# Reading a Nanobody Interface with an HPr Domain-Containing Protein

How can a binder cover a nonpolar patch while also satisfying the charges around it? That is the problem posed by this largely helical site on an HPr domain-containing protein from Rhodospirillales. Valine, phenylalanine, proline and alanine lie among acidic and basic side chains, which are costly to take out of water without a suitable partner.

Target sequence: MSALSPAAAPCLSEAQPSTPVSGDSNGPDAGSVARRDVEIINRRGLHARAAAKFVKTAEVFQAEISVSHRGQSVSGRSIMGLMMLAAGPGSTIALEASGPEAAPALEALAALVADRFHETD

Starting nanobody (VHH) sequence: EVQLVESGGGLVQPGGSLTLSCAASGFISSIDMTAWYRQAPGKKRELVAFILSGGRTIFMDSVKGRFTISRDNAKNSVYLQMNSLRAEDTAVYYCAAFDFDRNEDSWGQGTLVTVSS

Predicted structure:
Amino acid sequence: MSALSPAAAPCLSEAQPSTPVSGDSNGPDAGSVARRDVEIINRRGLHARAAAKFVKTAEVFQAEISVSHRGQSVSGRSIMGLMMLAAGPGSTIALEASGPEAAPALEALAALVADRFHETD
Amino acid sequence: EVQLVESGGGLVQPGGSLTLSCAASGFISSIDMTAWYRQAPGKKRELVAFILSGGRTIFMDSVKGRFTISRDNAKNSVYLQMNSLRAEDTAVYYCAAFDFDRNEDSWGQGTLVTVSS
Repeated sequence: MSALSPAAAPCLSEAQPSTPVSGDSNGPDAGSVARRDVEIINRRGLHARAAAKFVKTAEVFQAEISVSHRGQSVSGRSIMGLMMLAAGPGSTIALEASGPEAAPALEALAALVADRFHETD
Repeated sequence: EVQLVESGGGLVQPGGSLTLSCAASGFISSIDMTAWYRQAPGKKRELVAFILSGGRTIFMDSVKGRFTISRDNAKNSVYLQMNSLRAEDTAVYYCAAFDFDRNEDSWGQGTLVTVSS
């Protein structure tokens, strides 16, 4: 399945060692769905630079990421989508991931948020 | 800009242990993530473990409990401790460093680990 393996990027060319039984892109090796709520604690919230770091972090993993705030959901790979959530300090955003690397992706993203997107105030 | 050199690979018996090193040259204080990947013969490269700039370590389920990862900032090095090795851990192991601010990633040349009786 998995599409797999790209010379240039880990997910470029077609993924997962092994394919679909009842799924979409092909496979029983699609990984689990994971969910996690995280609180925004950096001063500027999910502004352009923070959104860019979020997207770059998410792109490392073979996982589809969805981010929700106040009833709106956007792709975790869309800088503009993340900014449109307007999540400021004190806000809670819901992360949802699916795919072979869903759990570690959420752990990395939660850690990024907890580390204030690597911003020093 | 950052250059990475892996070392420590070799032949080891099932159940054995091995420590891989990833030595970085250049400026690493802006690195957002350092990760270990592996590629077994005939398979795609897969993520194994990573350590974030804040020190949090995260592992794929296939190695959780058997591998640990650590960083020594004074030596600009990241280590992968592999214990309880199995035949399926046989692969070329790559170290990668990701600088999201510069939109750059760096990869080492790989070090071969063979687990065989």

Nothing here is measured: the structures come from a prediction model, and each mutation's effect is inferred from how that model rates the interface. Each design mutates the incumbent, the best binder so far, and is compared with it. Residues are numbered sequentially along each chain, without an antibody numbering scheme.

## The CDR2 edge

Q: What follows from changing glycine 54 to arginine in the binder's CDR2?

A: The mutation is predicted to be advantageous, and this design becomes the incumbent. Gly54 has no consistent partner, whereas Arg54 lies against target Asp115 and His118 and hydrogen-bonds to the His118 backbone. Its reach plausibly explains the gain, although the binder also shifts, so that Asp32 no longer rests on target His118, nor Met60 on target Glu101.

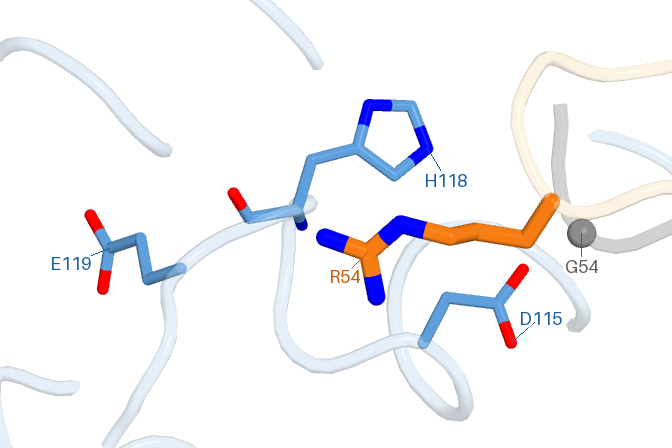
Glycine 54 to arginine, with the old residue gray, the new one orange, and target Asp115, His118 and Glu119 blue. The close-ups each come from a single predicted structure, whose polar contacts are dashed; only those that persist from model to model count as bonds in the text.

## The aromatic and polar residues of CDR3 and CDR1

Q: How does CDR3 respond to phenylalanine 98 to leucine together with phenylalanine 100 to isoleucine?

A: The pair is predicted to be severely damaging. In the incumbent, both rings touch target Val60, and Phe100 also covers target Lys56 and Thr57. With the smaller aliphatic residues, the model cannot place the binder reliably. Hydrophobicity alone seems insufficient, though neither mutation can be singled out.

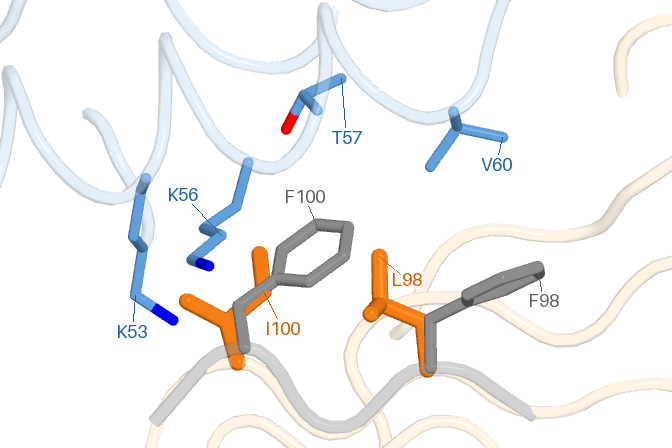
Phenylalanine 98 to leucine and phenylalanine 100 to isoleucine, overlaid on the earlier pose beside target Lys53, Lys56, Thr57 and Val60.

Q: What if aspartate 32 to asparagine in CDR1 accompanies asparagine 103 to aspartate in CDR3?

A: Heavy damage is predicted. Binder position 32 gives up its salt bridge with target Lys53 and instead touches and hydrogen-bonds to target His118. Position 103 trades its hydrogen bond to target Lys56 for a salt bridge, and binder Leu47 gains contact with target Pro104. Net charge is unchanged, which suggests that the location of the charge matters.

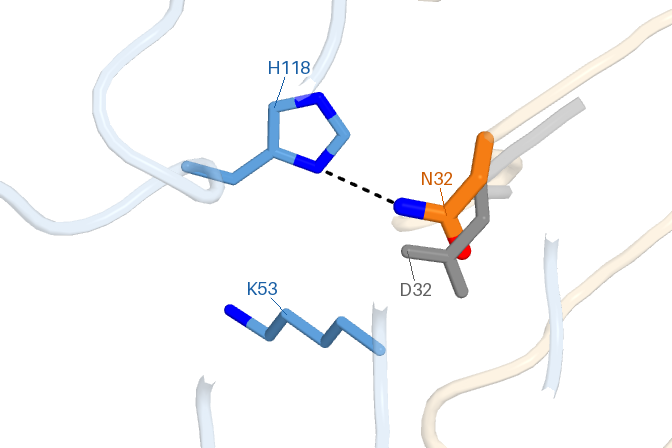
Aspartate 32 to asparagine, with target Lys53 and His118.

Q: What is the effect of phenylalanine 100 to tyrosine?

A: It is predicted to be strongly damaging. Phe100 sits against target Lys56, Thr57 and Val60, but the tyrosine design has no dependable binding geometry. The only addition is a hydroxyl, which may lack room or a hydrogen-bond partner there.

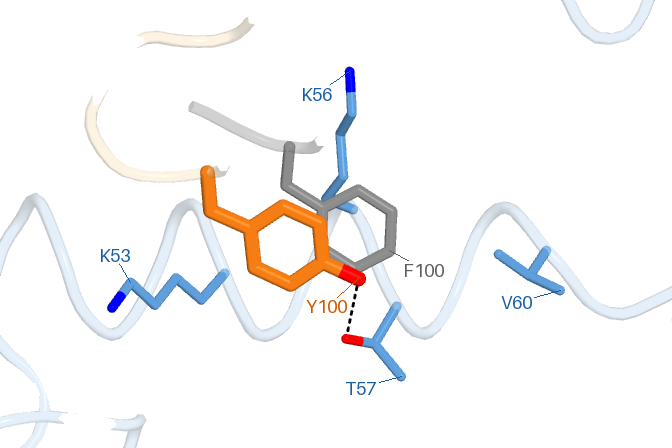
Phenylalanine 100 to tyrosine, with target Lys53, Lys56, Thr57 and Val60.

Q: How do aspartate 101 to glutamine and asparagine 103 to tyrosine fare together?

A: This CDR3 combination is predicted to be highly damaging. The incumbent's Asp101 forms a salt bridge with target Lys53, and its Asn103 hydrogen-bonds to target Lys56. The new complex is too uncertain to interpret, so the lost charge, the added bulk or both could be responsible.

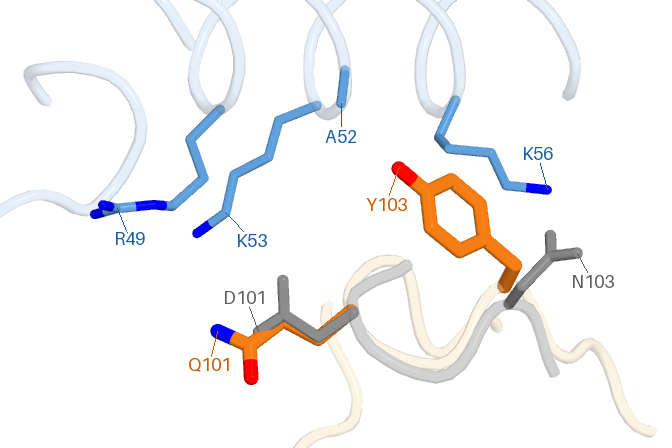
Aspartate 101 to glutamine and asparagine 103 to tyrosine, near target Arg49, Ala52, Lys53 and Lys56.

## CDR2 and CDR3 against the helices

Q: What comes of isoleucine 58 to lysine in CDR2?

A: The prediction is severe damage. Ile58 rests on target Glu107 and Ala108, and with lysine the model finds no convincing arrangement. A nearby glutamate might seem to invite a positive charge, but this position probably depends more on compact nonpolar packing.

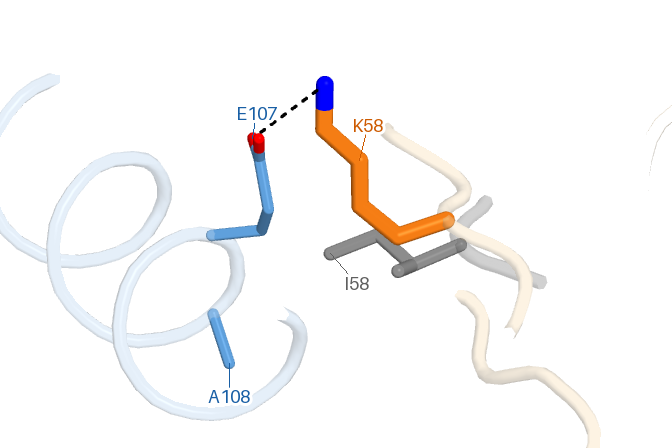
Isoleucine 58 to lysine, with target Glu107 and Ala108.

Q: And leucine 52 to histidine in CDR2, combined with aspartate 101 to asparagine?

A: Together they are predicted to be very damaging. Leu52 only grazes target Ala108 and Ala111, while Asp101 pairs with target Lys53. The mutations put a polar ring near methyl groups and neutralize an acid. Either could hurt, and the binder's placement is too doubtful to tell which.

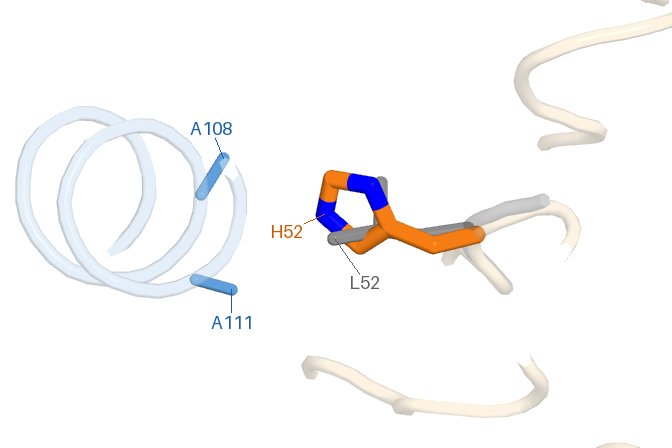
Leucine 52 to histidine, overlaid on the earlier pose beside target Ala108 and Ala111.

Q: What does phenylalanine 100 to asparagine do?

A: It is predicted to be strongly damaging. Asn100 still touches target Lys56 and makes a hydrogen bond to target Thr57, but contact with target Val60 disappears. The binder shifts, bringing its Met60 against target Glu101. Apparently a hydrogen bond cannot replace the ring's broad nonpolar face, a reading consistent with the poor result for the more polar tyrosine.

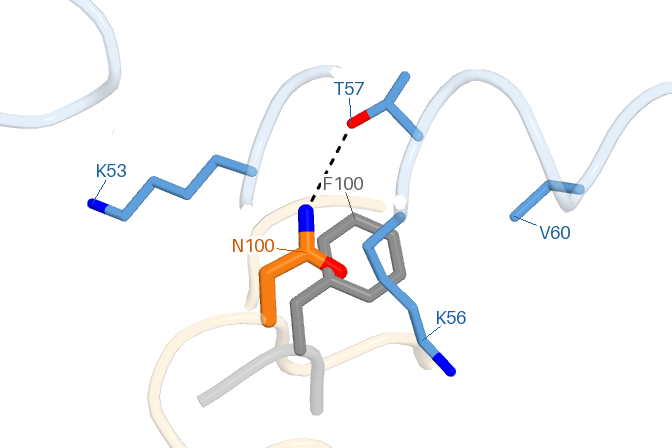
Phenylalanine 100 to asparagine, with target Lys53, Lys56, Thr57 and Val60.

Q: What happens when arginine 56 to methionine is paired with isoleucine 58 to lysine?

A: Major damage is predicted for this CDR2 pair. The incumbent's Arg56 leans on target Ala111, and its Ile58 on target Glu107 and Ala108. No trustworthy complex emerges after the mutations. Since Lys58 is damaging alone, the design says little about Met56.

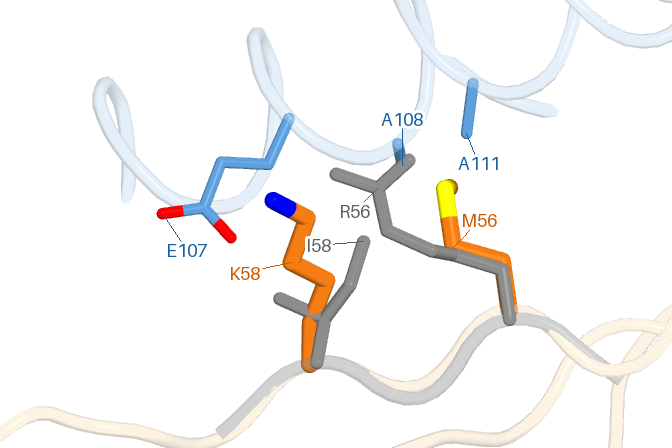
Arginine 56 to methionine and isoleucine 58 to lysine, overlaid on the earlier pose near target Glu107, Ala108 and Ala111.

Q: How does arginine 54 to glutamine compare with the incumbent?

A: The mutation is predicted to be severely damaging, so Arg54 stays. Gln54 keeps contact with target Asp115 but loses both the packing against target His118 and the hydrogen bond to its backbone. In this setting, a side chain may be worth accommodating only if it reaches far enough to make those interactions.

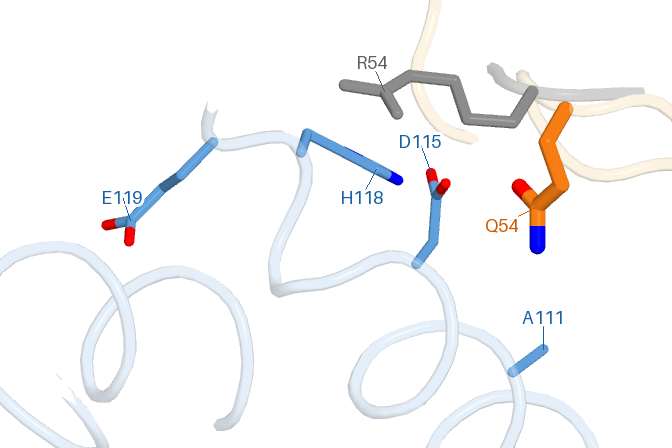
Arginine 54 to glutamine, with target Ala111, Asp115, His118 and Glu119.

Q: What about leucine 52 to methionine?

A: An advantage is predicted, and the new incumbent carries Met52 with Arg54. Where leucine merely brushes target Ala108 and Ala111, methionine settles against Ala108, perhaps because an unbranched, flexible chain fits the helix better. As the binder shifts, Asp32 gains packing with target Lys53 and His118, Ser53 exchanges its hydrogen bond to His118 for packing, and Ile58 leaves target Ala108. The benefit may come partly from this wider adjustment.

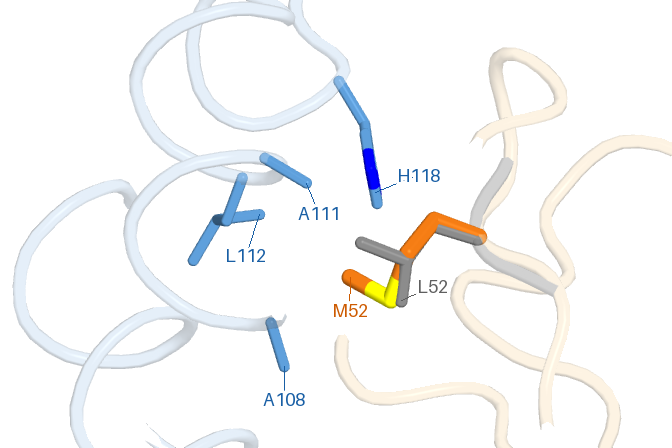
Leucine 52 to methionine, with the old binder overlaid on the new pose beside target Ala108, Ala111, Leu112 and His118.

## The charged rim and its neighbors

Q: What results from aspartate 32 to asparagine plus aspartate 101 to phenylalanine?

A: The pair is predicted to be highly damaging. In the incumbent, both acids form salt bridges with target Lys53, while Asp101 also pairs with target Arg49 and Asp32 hydrogen-bonds to target His118. In the shifted complex, Asn32 scarcely reaches His118, Phe101 only skims Lys53, and binder Ser53 loses its His118 contact. Leaving the basic patch without these counter-charges is the likely cost.

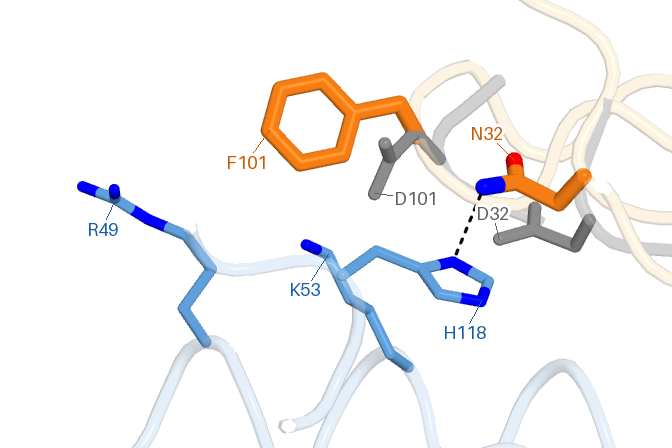
Aspartate 32 to asparagine and aspartate 101 to phenylalanine, with target Arg49, Lys53 and His118.

Q: How does CDR2 take methionine 52 to tryptophan with arginine 56 to valine?

A: Severe damage is predicted. Met52 lies against target Ala108, and in this incumbent Arg56 both touches target Ala111 and forms a salt bridge with target Asp115. The mutant cannot be positioned with confidence. Tryptophan may crowd the helix, and valine cannot make the salt bridge, but their effects are not separable.

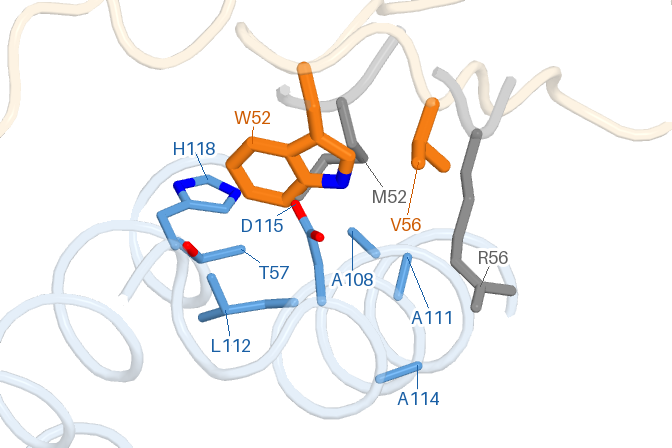
Methionine 52 to tryptophan and arginine 56 to valine, among target residues including Ala108, Ala111, Leu112 and Asp115.

Q: What follows from arginine 54 to glycine together with phenylalanine 98 to tyrosine?

A: The combination is predicted to be advantageous, and both mutations join Met52 in the new incumbent. Beforehand, Arg54 still touches target Asp115 but no longer holds His118, and it sits near the like charge of target Arg116. Gly54 makes only glancing contact with Asp115 and His118.

Phe98 has no stable contact in the outgoing incumbent, whereas Tyr98 rests on target Val60. Binder Met52 also gains target Ala111. Relief of repulsion and renewed ring packing are both plausible contributors, and neither mutation can claim the credit alone.

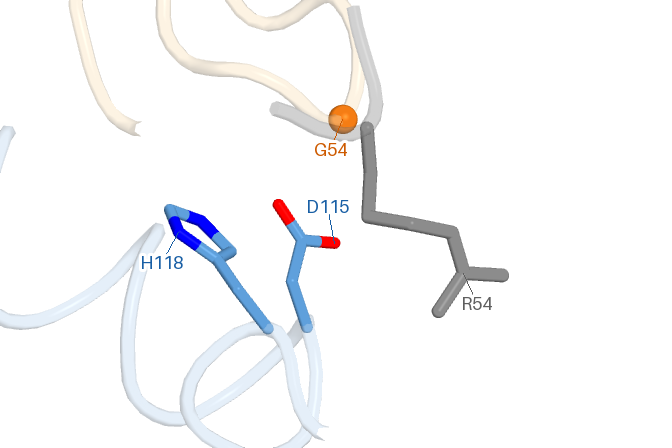
Arginine 54 to glycine, with target Asp115 and His118.

## The nonpolar patch and flanking loops

Q: What is the outcome of tyrosine 98 to valine?

A: It is predicted to be very damaging. Tyr98 contacts target Val60, and without that ring the model is unsure where the binder belongs. Valine is probably too short to span the gap. A preference for an aromatic residue would also fit the earlier design containing Leu98.

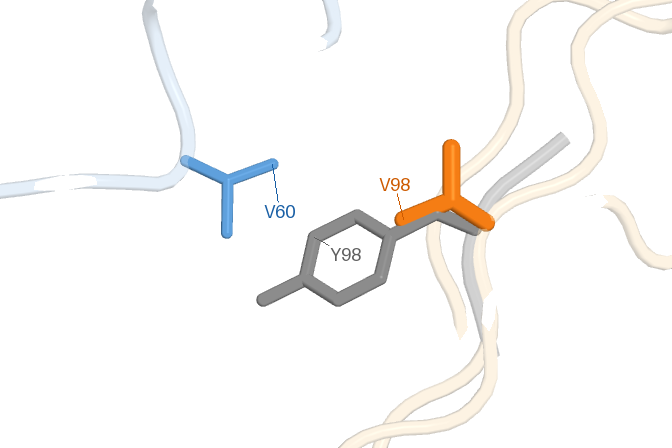
Tyrosine 98 to valine, overlaid on the earlier pose beside target Val60.

Q: In CDR2, what does phenylalanine 50 to tyrosine bring?

A: Heavy damage is predicted. Tyr50 retains the ring's contacts with target Phe61, Pro104 and Ala108 and adds hydrogen bonds to the backbone of the latter two. Binder Ser53 also gains a hydrogen bond to target His118. These contacts do not explain the result, although burying a hydroxyl may cost more than its bonds return.

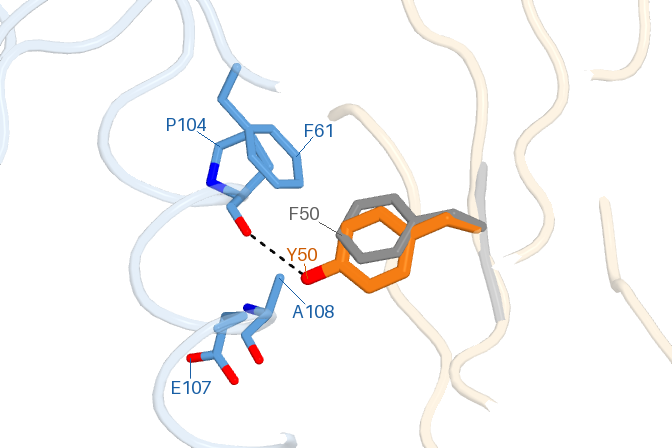
Phenylalanine 50 to tyrosine, with the old binder overlaid on the new pose near target Phe61, Pro104, Glu107 and Ala108.

Q: How does serine 29 to phenylalanine in CDR1 fare alongside asparagine 103 to aspartate?

A: The two are predicted to be strongly damaging. Neither residue at position 29 engages the target steadily, and Asp103 hardly meets target Lys56, which Asn103 touches and hydrogen-bonds to. The binder moves: Met33 gains target Thr57, Phe50 reaches target Val60, and Tyr37 hydrogen-bonds to the Val60 backbone. However, binder Asp32 loses its packing and salt bridge with target Lys53 and its hydrogen bond to target His118, losses that may outweigh the gains.

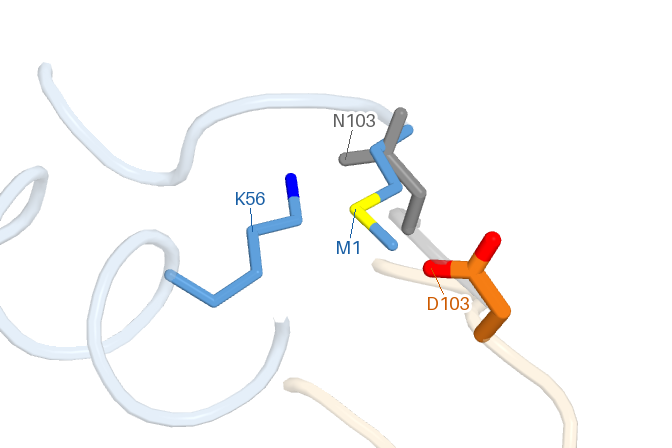
Asparagine 103 to aspartate, with the old binder overlaid on the new pose beside target Met1 and Lys56.

## The whole interface

The best design overall differs from the start by leucine 52 to methionine and phenylalanine 98 to tyrosine, with glycine back at position 54. It is predicted to have a large advantage over the starting nanobody, and its interface is modelled with confidence.

Its sequence: EVQLVESGGGLVQPGGSLTLSCAASGFISSIDMTAWYRQAPGKKRELVAFIMSGGRTIFMDSVKGRFTISRDNAKNSVYLQMNSLRAEDTAVYYCAAYDFDRNEDSWGQGTLVTVSS

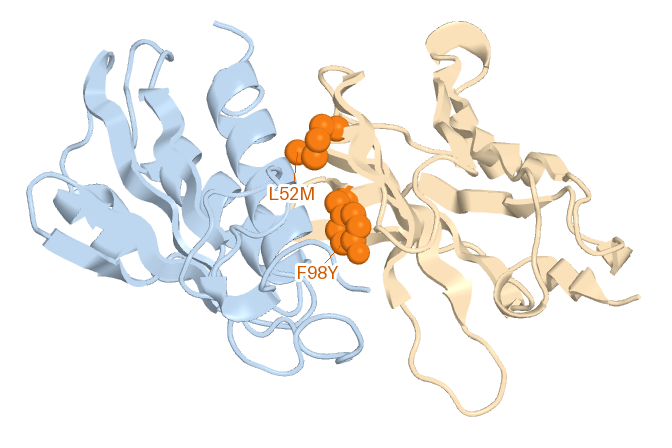
The final complex, with the target pale blue, the binder pale orange and the side chains that differ from the start as orange spheres.

On the target's nonpolar patch, the predictions favor plain phenyl rings at two binder positions: Phe50 against target Phe61, Pro104 and Ala108, and Phe100 along the helix from target Lys53 to Val60. They also favor an aromatic residue at 98 beside target Val60, flexible Met52 over target Ala108 and Ala111, and nonpolar Ile58 against target Pro104 and Glu107.

At the rim, the favored designs keep Asp32 and Asp101 facing target Lys53, with Asp101 also reaching target Arg49. They retain neutral Asn103 at target Lys56 and long, basic Arg56 near target Ala111 and the neighboring acids. All of this rim evidence comes from paired mutations. Position 54 appears to depend on context, accepting arginine or glycine in different backgrounds.

The predictions argue against tyrosine at 50 or 100, asparagine at 100, valine at 98, lysine at 58, glutamine at 54 and removal of the acids facing the basic patch. Overall, they favor well-fitted nonpolar side chains bordered by well-placed charges, even over alternatives that add hydrogen bonds.